# Reshaping a nanobody against a YolD-like protein

The starting design is a 126-residue nanobody that rests its CDR2 and CDR3 loops against a YolD-like protein.

Target sequence: MAKAKVAKRPTRDEFELEELGNQLVDAKNEDSEILLTVWGRSEQVRGVIVNMDSRTRLVHVQDAEVLNKVPFMDIMRVDYPRD

Starting nanobody: QVQLQESGGGLVQAGGSLTLSCAVSGLTFGRYTMGWFRQAPGKEREFVAAIGRLGRNTYYTDSVKGRFTISRDNAKNTVFLQMNSLKPEDTAVYYCAALRGGFRRRLYRQGEYDYWGQGTQVTVSS

Backbone model:
């Protein structure tokens, strides 16, 4: 198979990043379970946002006993689970 | 079977107040964002207000800010719209709607909502 070219992380402007941040804050404020599409990962990160750490720029997503720390800039999309 | 049932509509004088209620059955109410839309004669249905699943986030169209208050009681599976300082321009059929999830820009779009009530008439006389 031909080797696939690794795509660079899409550039988002200030408006797009502000909208993403607002979506995460809204979900955290409602204690909503979310699904994150993360650049460079084949699987979505699922759980509840328990912290948005501005010093490290990591979003902390808890799924039962598993804590995922996801760089804000790597989050491409936020969805709500349908189940 | 999902059912959204609005009540509380009626005729009121300009400057008056009404409280709309929407009783919800057949779904896990606390998982849904709830919205109110309205449709005046000859106009398209427009967004009025929405409230997040726990009631911590609220959203309003500009023309009702400061006059309308959306709230919910998850123990009673009910969402409310308190309408104060009513104007003739608020005359419409008001619809309750439910959306599983959703984010800011999606909340304003009627096509994003999964379930709808049949509506209640609000008429504001001058």
């Amino acid at each position: 198979m031909a080797k696939a070219k690794v795509a660079k992380r899409p550039t988002r402007d200030e408006f797009e990043l502000e909208e993403l941040g607002n979506q995460l804050v809204d979900a955290k404020n409602e204690d909503s379970e979310i699904l994150l599409t993360v650049w460079g990962r084949s699987e979505q990160v699922r759980g509840v946002i328990v912290n948005m750490d501005s010093r490290t720029r990591l979003v902390h997503v808890q799924d039962a006993e598993v804590l995922n720390k996801v760089p804000f800039m790597d989050i491409m999309r936020v969805d709500y689970p349908r189940d | 079977q999902v059912q959204l049932q609005e009540s509380g509509g009626g005729l009121v004088q300009a400057g008056g107040s009404l409280t709309l209620s929407c009783a919800v059955s057949g779904l896990t109410f606390g998982r849904y964002t709830m919205g109110w839309f309205r449709q005046a004669p000859g106009k398209e249905r427009e967004f009025v207000a929405a409230i997040g699943r726990l009631g911590r986030n609220t959203y309003y169209t500009d023309s009702v800010k400061g006059r309308f208050t959306i709230s919910r009681d998850n123990a009673k599976n009910t969402v409310f719209l308190q309408m104060n300082s009513l104007k003739p321009e608020d005359t419409a059929v008001y619809y309750c709607a439910a959306l599983r999830g959703g984010f800011r820009r999606r909340l304003y779009r009627q096509g994003e909502y999964d379930y709808w009530g049949q509506g209640t008439q609000v008429t504001v006389s001058s």

All structures and changes in binding described here are computed, not measured. Numbering runs sequentially along each chain rather than by an antibody scheme.

The binder's CDR2, from R53 to N57, holds target E30 through backbone hydrogen bonds, while binder R56 forms a salt bridge with target D31. In CDR3, R104 pairs with target D26 and R105 with target E19, both on an acidic helical surface. Binder F103 lies between target Q23 and the target's C-terminal stretch. Each candidate is built from the best design so far, called the template.

## 1. R100D and F103T

Q: Is R100D with F103T a predicted upgrade?

A: No, it is a large predicted downgrade. In the template, R100 hydrogen-bonds to the backbone of target D83, and F103 rests against target Q23, V78, D79 and Y80. The candidate has no reliable placement. Reversing a charge near the target's C-terminus and removing an aromatic ring could each hurt.

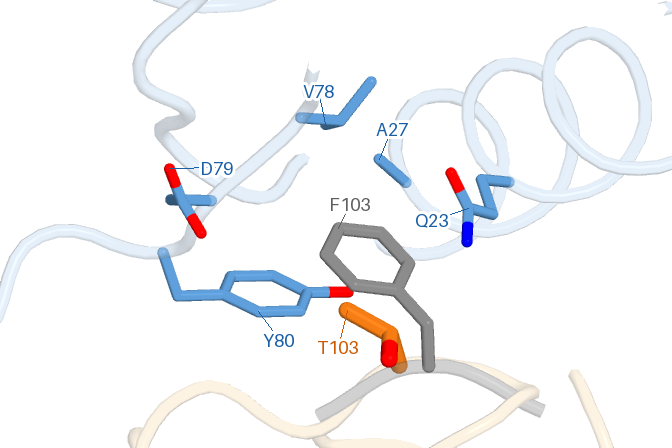
F103T on the template's pose near target Q23, V78, D79 and Y80, with the old side chain gray, the new one orange and target residues blue. Throughout, dashed lines are the polar contacts of just the one model drawn; some don't hold up in repeat predictions, and the text doesn't count them.

## 2. G52R and F103Y

Q: Can the G52R and F103Y candidate out-bind the template in the model?

A: No, its predicted binding falls far short. Binder G52 only grazes target E30, and arginine may not fit there. Tyrosine preserves the ring of binder F103 but adds a hydroxyl that needs room and a polar partner. With no trustworthy structure for the candidate, either replacement could be responsible.

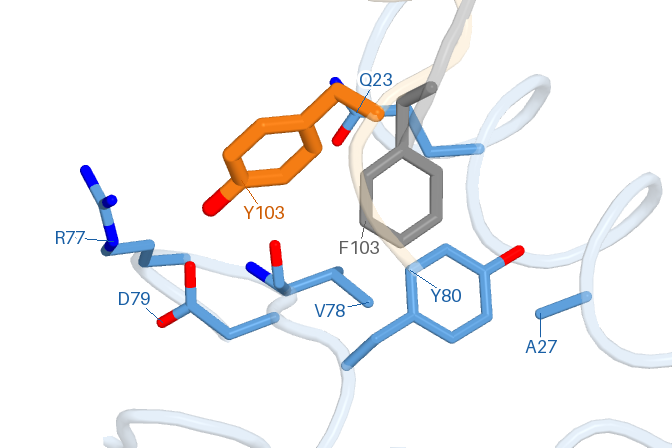
F103Y on the template's pose near target Q23, R77, V78 and Y80.

## 3. G55K and Y59K

Q: Do G55K and Y59K bring about stronger predicted binding than the template's?

A: No, modelled binding weakens sharply. The template's G55 backbone hydrogen-bonds to target E30, and its Y59 to target D26. Lysines might seem suited to these acids, yet the candidate's position is uncertain. Losing glycine may strain the loop, and lysine may not reproduce the tyrosine's bond.

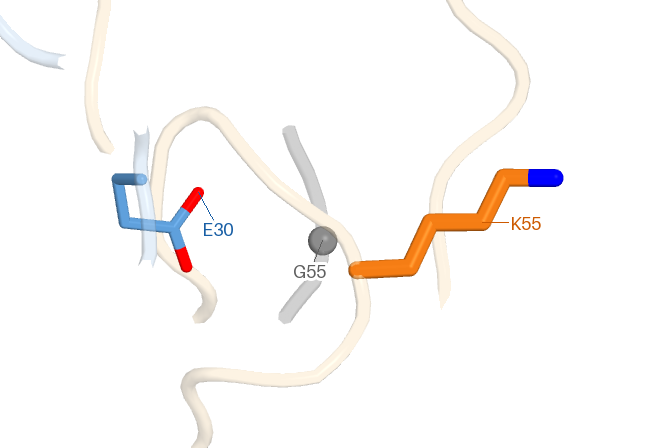
G55K on the template's pose beside target E30.

## 4. F103R

Q: Is F103R a predicted upgrade?

A: No, it is a steep computed downgrade, with no dependable bound arrangement. This replacement isolates binder position 103. The surface around target Q23, V78 and Y80 probably prefers a nonpolar ring to a flexible, charged chain, which also fits the threonine and tyrosine candidates.

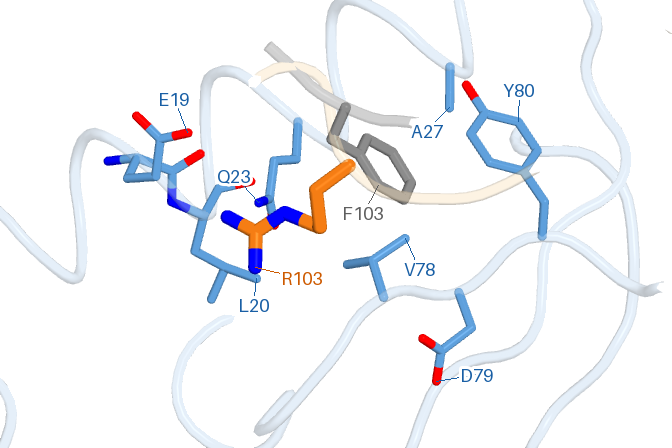
F103R on the template's pose near target E19, Q23, D79 and Y80.

## 5. R31K and R100I

Q: Can the R31K and R100I candidate out-bind the template in the model?

A: Yes, it is predicted to, and both replacements carry forward. Binder R31 has no steady contact, whereas K31 brushes target D83. Binder I100 trades arginine's hydrogen bond to the backbone of target D83 for packing against target R82, whose long carbon stem can suit a nonpolar neighbour. Binder N57 stops leaning on target D26. The new packing may help, but neither replacement is tested alone.

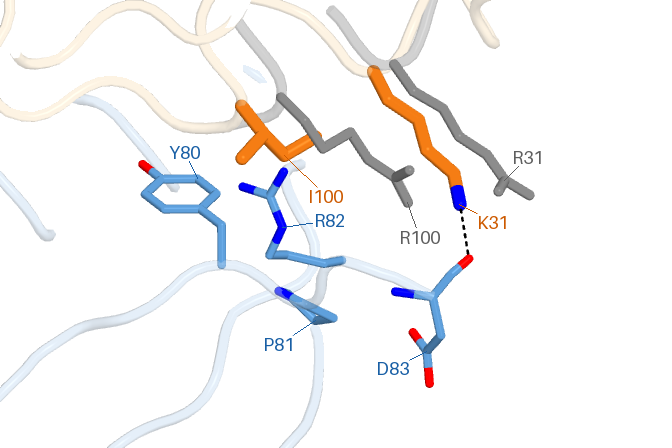
R100I and R31K with target Y80, P81, R82 and D83.

## 6. G52S and D114G

Q: Do G52S and D114G produce stronger predicted binding than the template's?

A: No, expected binding drops heavily, and no credible complex emerges. The template's D114 forms a salt bridge with target R82, which glycine cannot supply. Serine also adds bulk where binder G52 skims target E30. Lost charge pairing and crowding are both plausible causes.

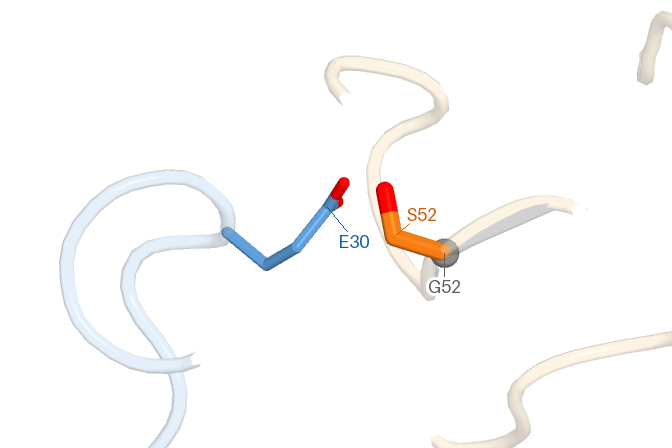
G52S on the template's pose beside target E30.

## 7. R105K

Q: Is R105K a predicted upgrade?

A: No, it is a modelled downgrade. Binder K105 keeps the salt bridge and packing with target E19 but loses arginine's contact with target F15. Binder N57 also loses its hydrogen bond to target N29, and binder R104 its packing against target D26. In this template, arginine's longer, flat-ended side chain may seat the loop better.

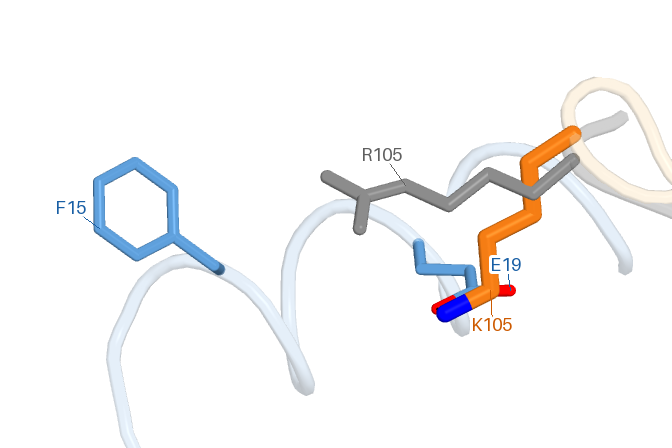
R105K with target F15 and E19.

## 8. G102H

Q: Can the G102H candidate out-bind the template in the model?

A: Yes, predicted binding improves, and H102 joins the template. Where binder G102 only brushes target D26 and Y80, histidine lies against target D26 and E30 and hydrogen-bonds through its backbone to target Y80. The ring appears to fill unused space.

Binder R104 gains a backbone hydrogen bond to target D26, and binder R105 a salt bridge with target E18. These gains seem to outweigh some loosening in CDR2, where L54 leaves target D31, and G55 and R56 lose their backbone bonds to target E30.

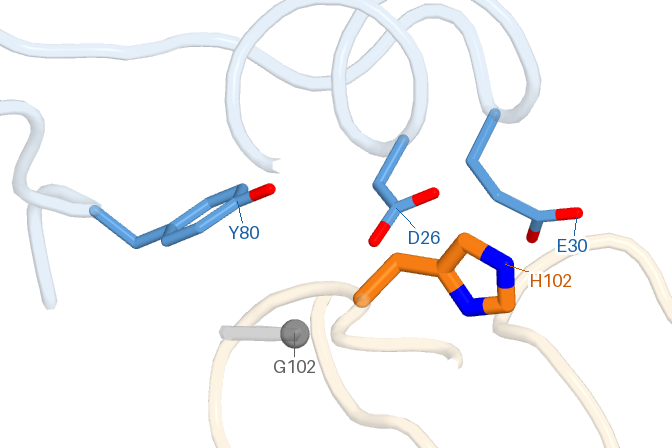
G102H with target D26, E30 and Y80.

## 9. L54V and R104K

Q: Do L54V and R104K bring about stronger predicted binding than the template's?

A: No, computed binding weakens. Both positions keep their backbone hydrogen bonds, but binder V54 loses leucine's packing against target E30, and binder K104 loses arginine's packing and salt bridge with target D26. The shorter side chains may lack reach. New contact between binder R53 and target S32 does not make up the difference.

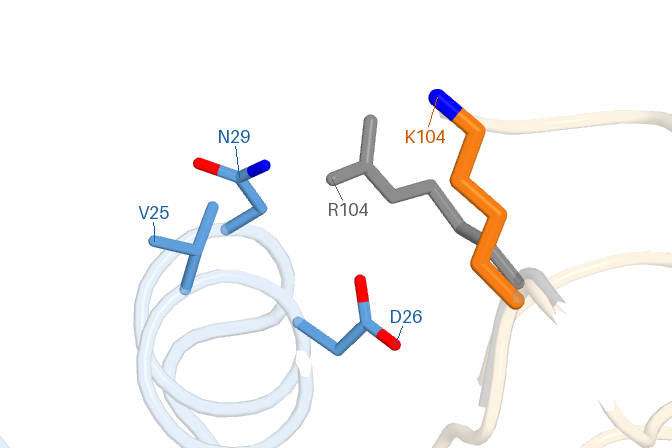
R104K with target V25, D26 and N29.

## 10. R53H

Q: Is R53H a predicted upgrade?

A: No, it is a major predicted downgrade. Binder H53 sits against target E30 and S32 and hydrogen-bonds to the latter, but gives up arginine's hydrogen bonds with target E30 and D31. Binder R105 also loses its salt bridge with target E18. The rigid ring may fit poorly into the bonding network around target E30.

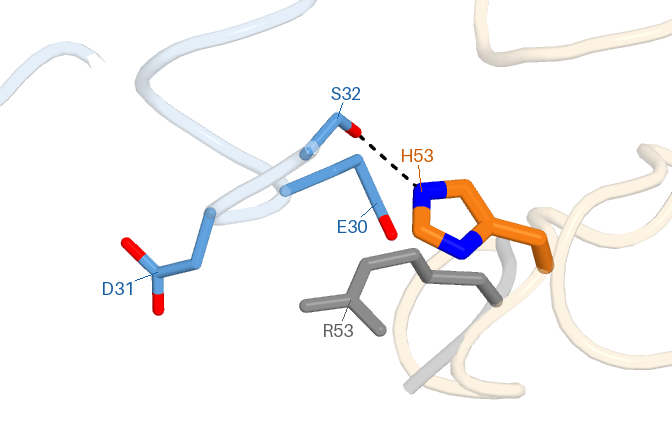
R53H with target E30, D31 and S32.

## 11. G52L and G101D

Q: Can the G52L and G101D candidate out-bind the template in the model?

A: No, modelled binding falls far short, and the candidate cannot be placed reliably. Binder G52 has only glancing contact with target E30, as binder G101 does with target Y80. Either glycine may matter for its small size or backbone freedom, and aspartate also brings negative charge toward an acidic surface.

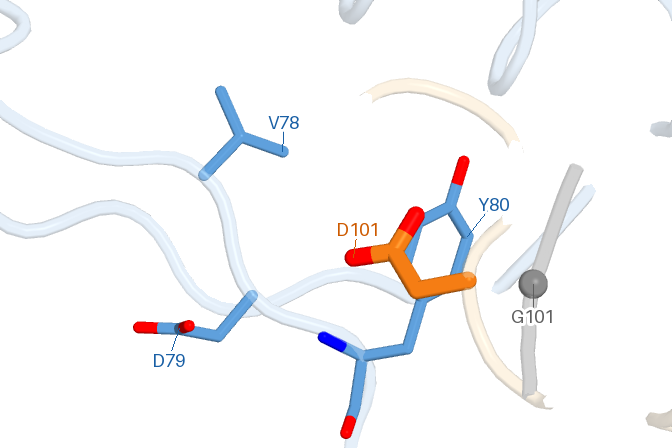
G101D on the template's pose near target V78, D79 and Y80.

## 12. Y32V

Q: Does Y32V lead to stronger predicted binding than the template's?

A: No, predicted binding weakens greatly. Binder Y32 just reaches target R82, while V32 has no steady contact. CDR2 regains some contacts, but binder H102 loses packing with target E30, and binder R104 loses packing and its backbone bond with target D26. The tyrosine may help by supporting the neighbouring loops.

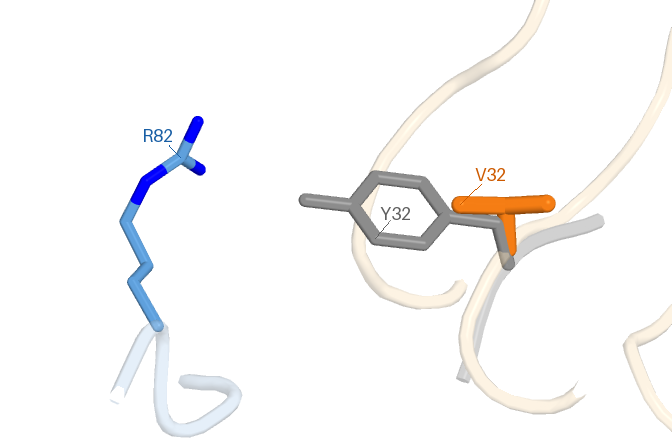
Y32V with target R82.

## 13. R53N and R105K

Q: Is R53N with R105K a predicted upgrade?

A: Yes, it is a large predicted upgrade, and both replacements enter the template. Binder N53 keeps the hydrogen bonds with target E30 and adds one to target S32, while giving up the bond to target D31 and packing against target E30. A compact amide may suit this polar spot. Binder K105 rests against and pairs with target E19, replacing arginine's bridge to target E18.

Elsewhere in the binder, K31 pairs with target E33, L54 returns to target D31 and G55 bonds again to target E30, though F103 leaves target Y80. R105K alone does worse on an earlier template, which hints that R53N drives the gain, but the background differs and neither is isolated here.

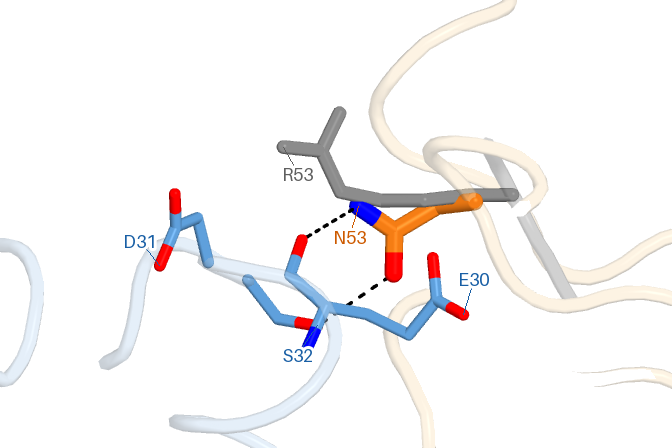
R53N with target E30, D31 and S32.

## 14. G101A and R104F

Q: Can the G101A and R104F candidate out-bind the template in the model?

A: No, its expected binding is far weaker, with no convincing placement. Binder R104 grips target D26 through packing, a backbone hydrogen bond and a salt bridge, and phenylalanine cannot pair with that acid. Alanine may also crowd the spot where binder G101 skims target S32 and Y80. The two effects cannot be separated.

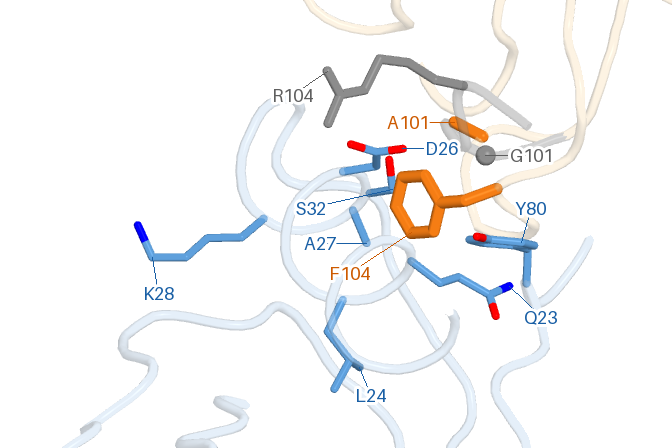
R104F and G101A on the template's pose near target Q23, D26, S32 and Y80.

## 15. H102K

Q: Does H102K bring about stronger predicted binding than the template's?

A: No, modelled binding weakens severely. Binder H102 nestles against target D26 and E30 and hydrogen-bonds to the former's backbone, whereas K102 finds no steady partner. The binder's I100, R104 and K105 each lose a contact too, despite some new packing elsewhere. Histidine's shape and bonding geometry seem to matter more here than positive charge.

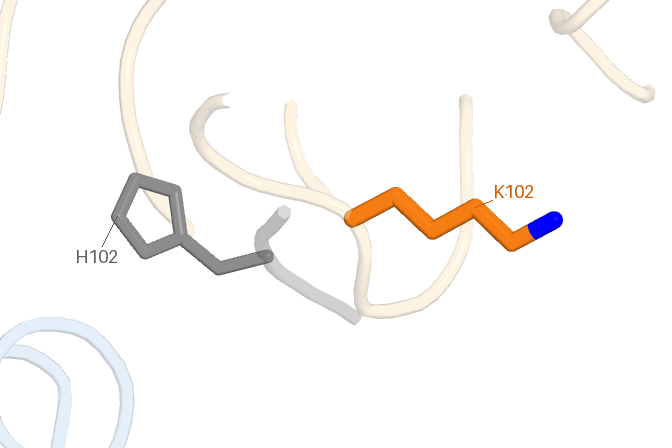
H102K with the template laid onto the candidate's pose and no target residue close enough to draw.

## 16. L27F and R106N

Q: Is L27F with R106N a predicted upgrade?

A: No, it is a computed downgrade. Binder position 27 has no steady target contact before or after, and binder N106 loses arginine's faint touch on target Y80. Other shifts are mixed: binder K31 loses its bridge to target E33, while binder Y59 gains a hydrogen bond to target D26. The contacts do not clearly explain the result.

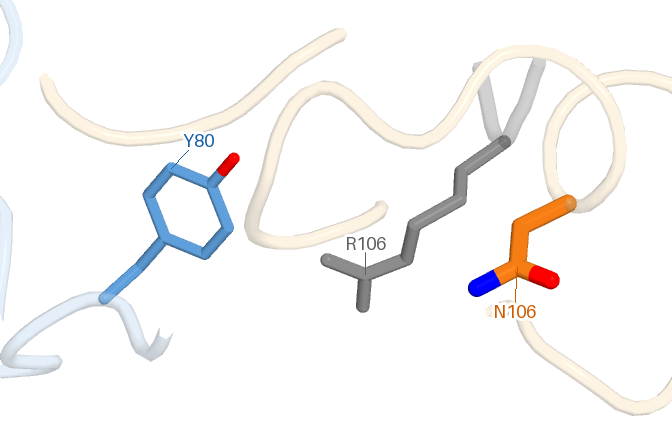
R106N with target Y80.

## 17. Y32F

Q: Can the Y32F candidate out-bind the template in the model?

A: No, predicted binding falls far short. Removing just the hydroxyl ends the light contact with target R82. In the binder, K31 loses its bridge to target E33, and the contacts of R56 and N57 rearrange. Since valine also fares poorly, the hydroxyl may help organize the loops, though direct contacts do not account for so large a drop.

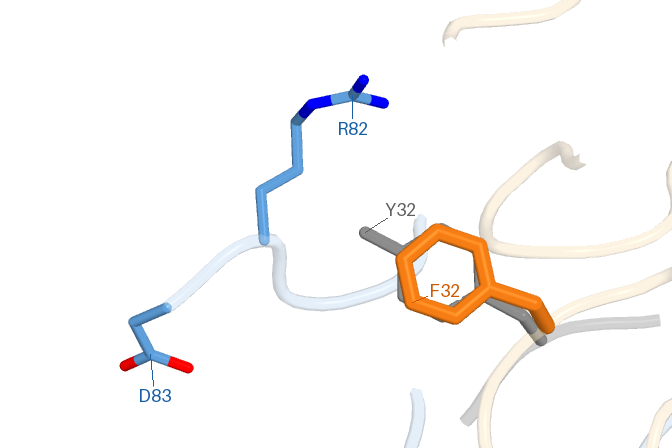
Y32F with target R82 and D83.

## The resulting design

Candidate 13 is the best overall, carrying R31K, R53N, R100I, G102H and R105K. It is predicted to bind far better than the starting design, and its interface is modelled with confidence.

Final nanobody: QVQLQESGGGLVQAGGSLTLSCAVSGLTFGKYTMGWFRQAPGKEREFVAAIGNLGRNTYYTDSVKGRFTISRDNAKNTVFLQMNSLKPEDTAVYYCAALIGHFRKRLYRQGEYDYWGQGTQVTVSS

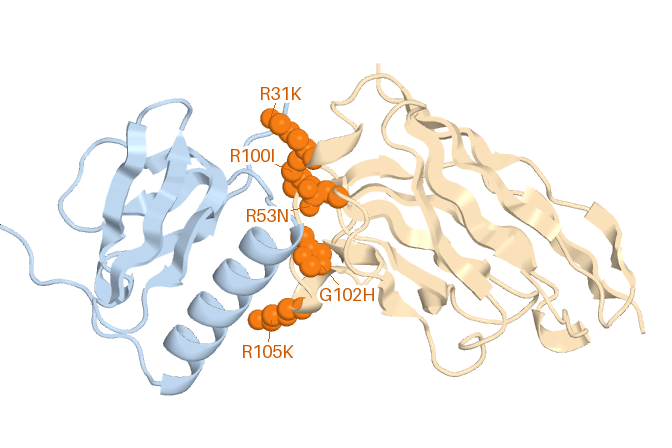
The whole final complex, with the target pale blue, the binder pale orange and side chains that differ from the start as orange spheres.

## What this target wants from a binder

The predictions favor a CDR2 whose backbone, from position 53 to 57, cradles target E30. The best arrangement has a compact amide at binder 53, leucine at 54 for packing, and arginine at 56 to pair with target D31.

In CDR3, they favor histidine at 102 against target D26 and E30, a nonpolar aromatic ring at 103 against target Q23, and arginine at 104 for target D26. Binder 105 supplies a positive charge for target E19, with the choice of lysine or arginine possibly depending on context. Nonpolar I100 and acidic D114 on the binder hold the target's tail at R82. In CDR1, K31 pairs with target E33 despite the nearby like charge of target R46, and T28 hydrogen-bonds to target D83.

The predictions argue against binder H53, K102 and R103, and against replacing binder Y32, however slight its contact. The binder's G52 and G101 also look safest left alone, although they are only ever replaced alongside other residues. Even on this acidic surface, the modelled results favor a precise fit over extra positive charge.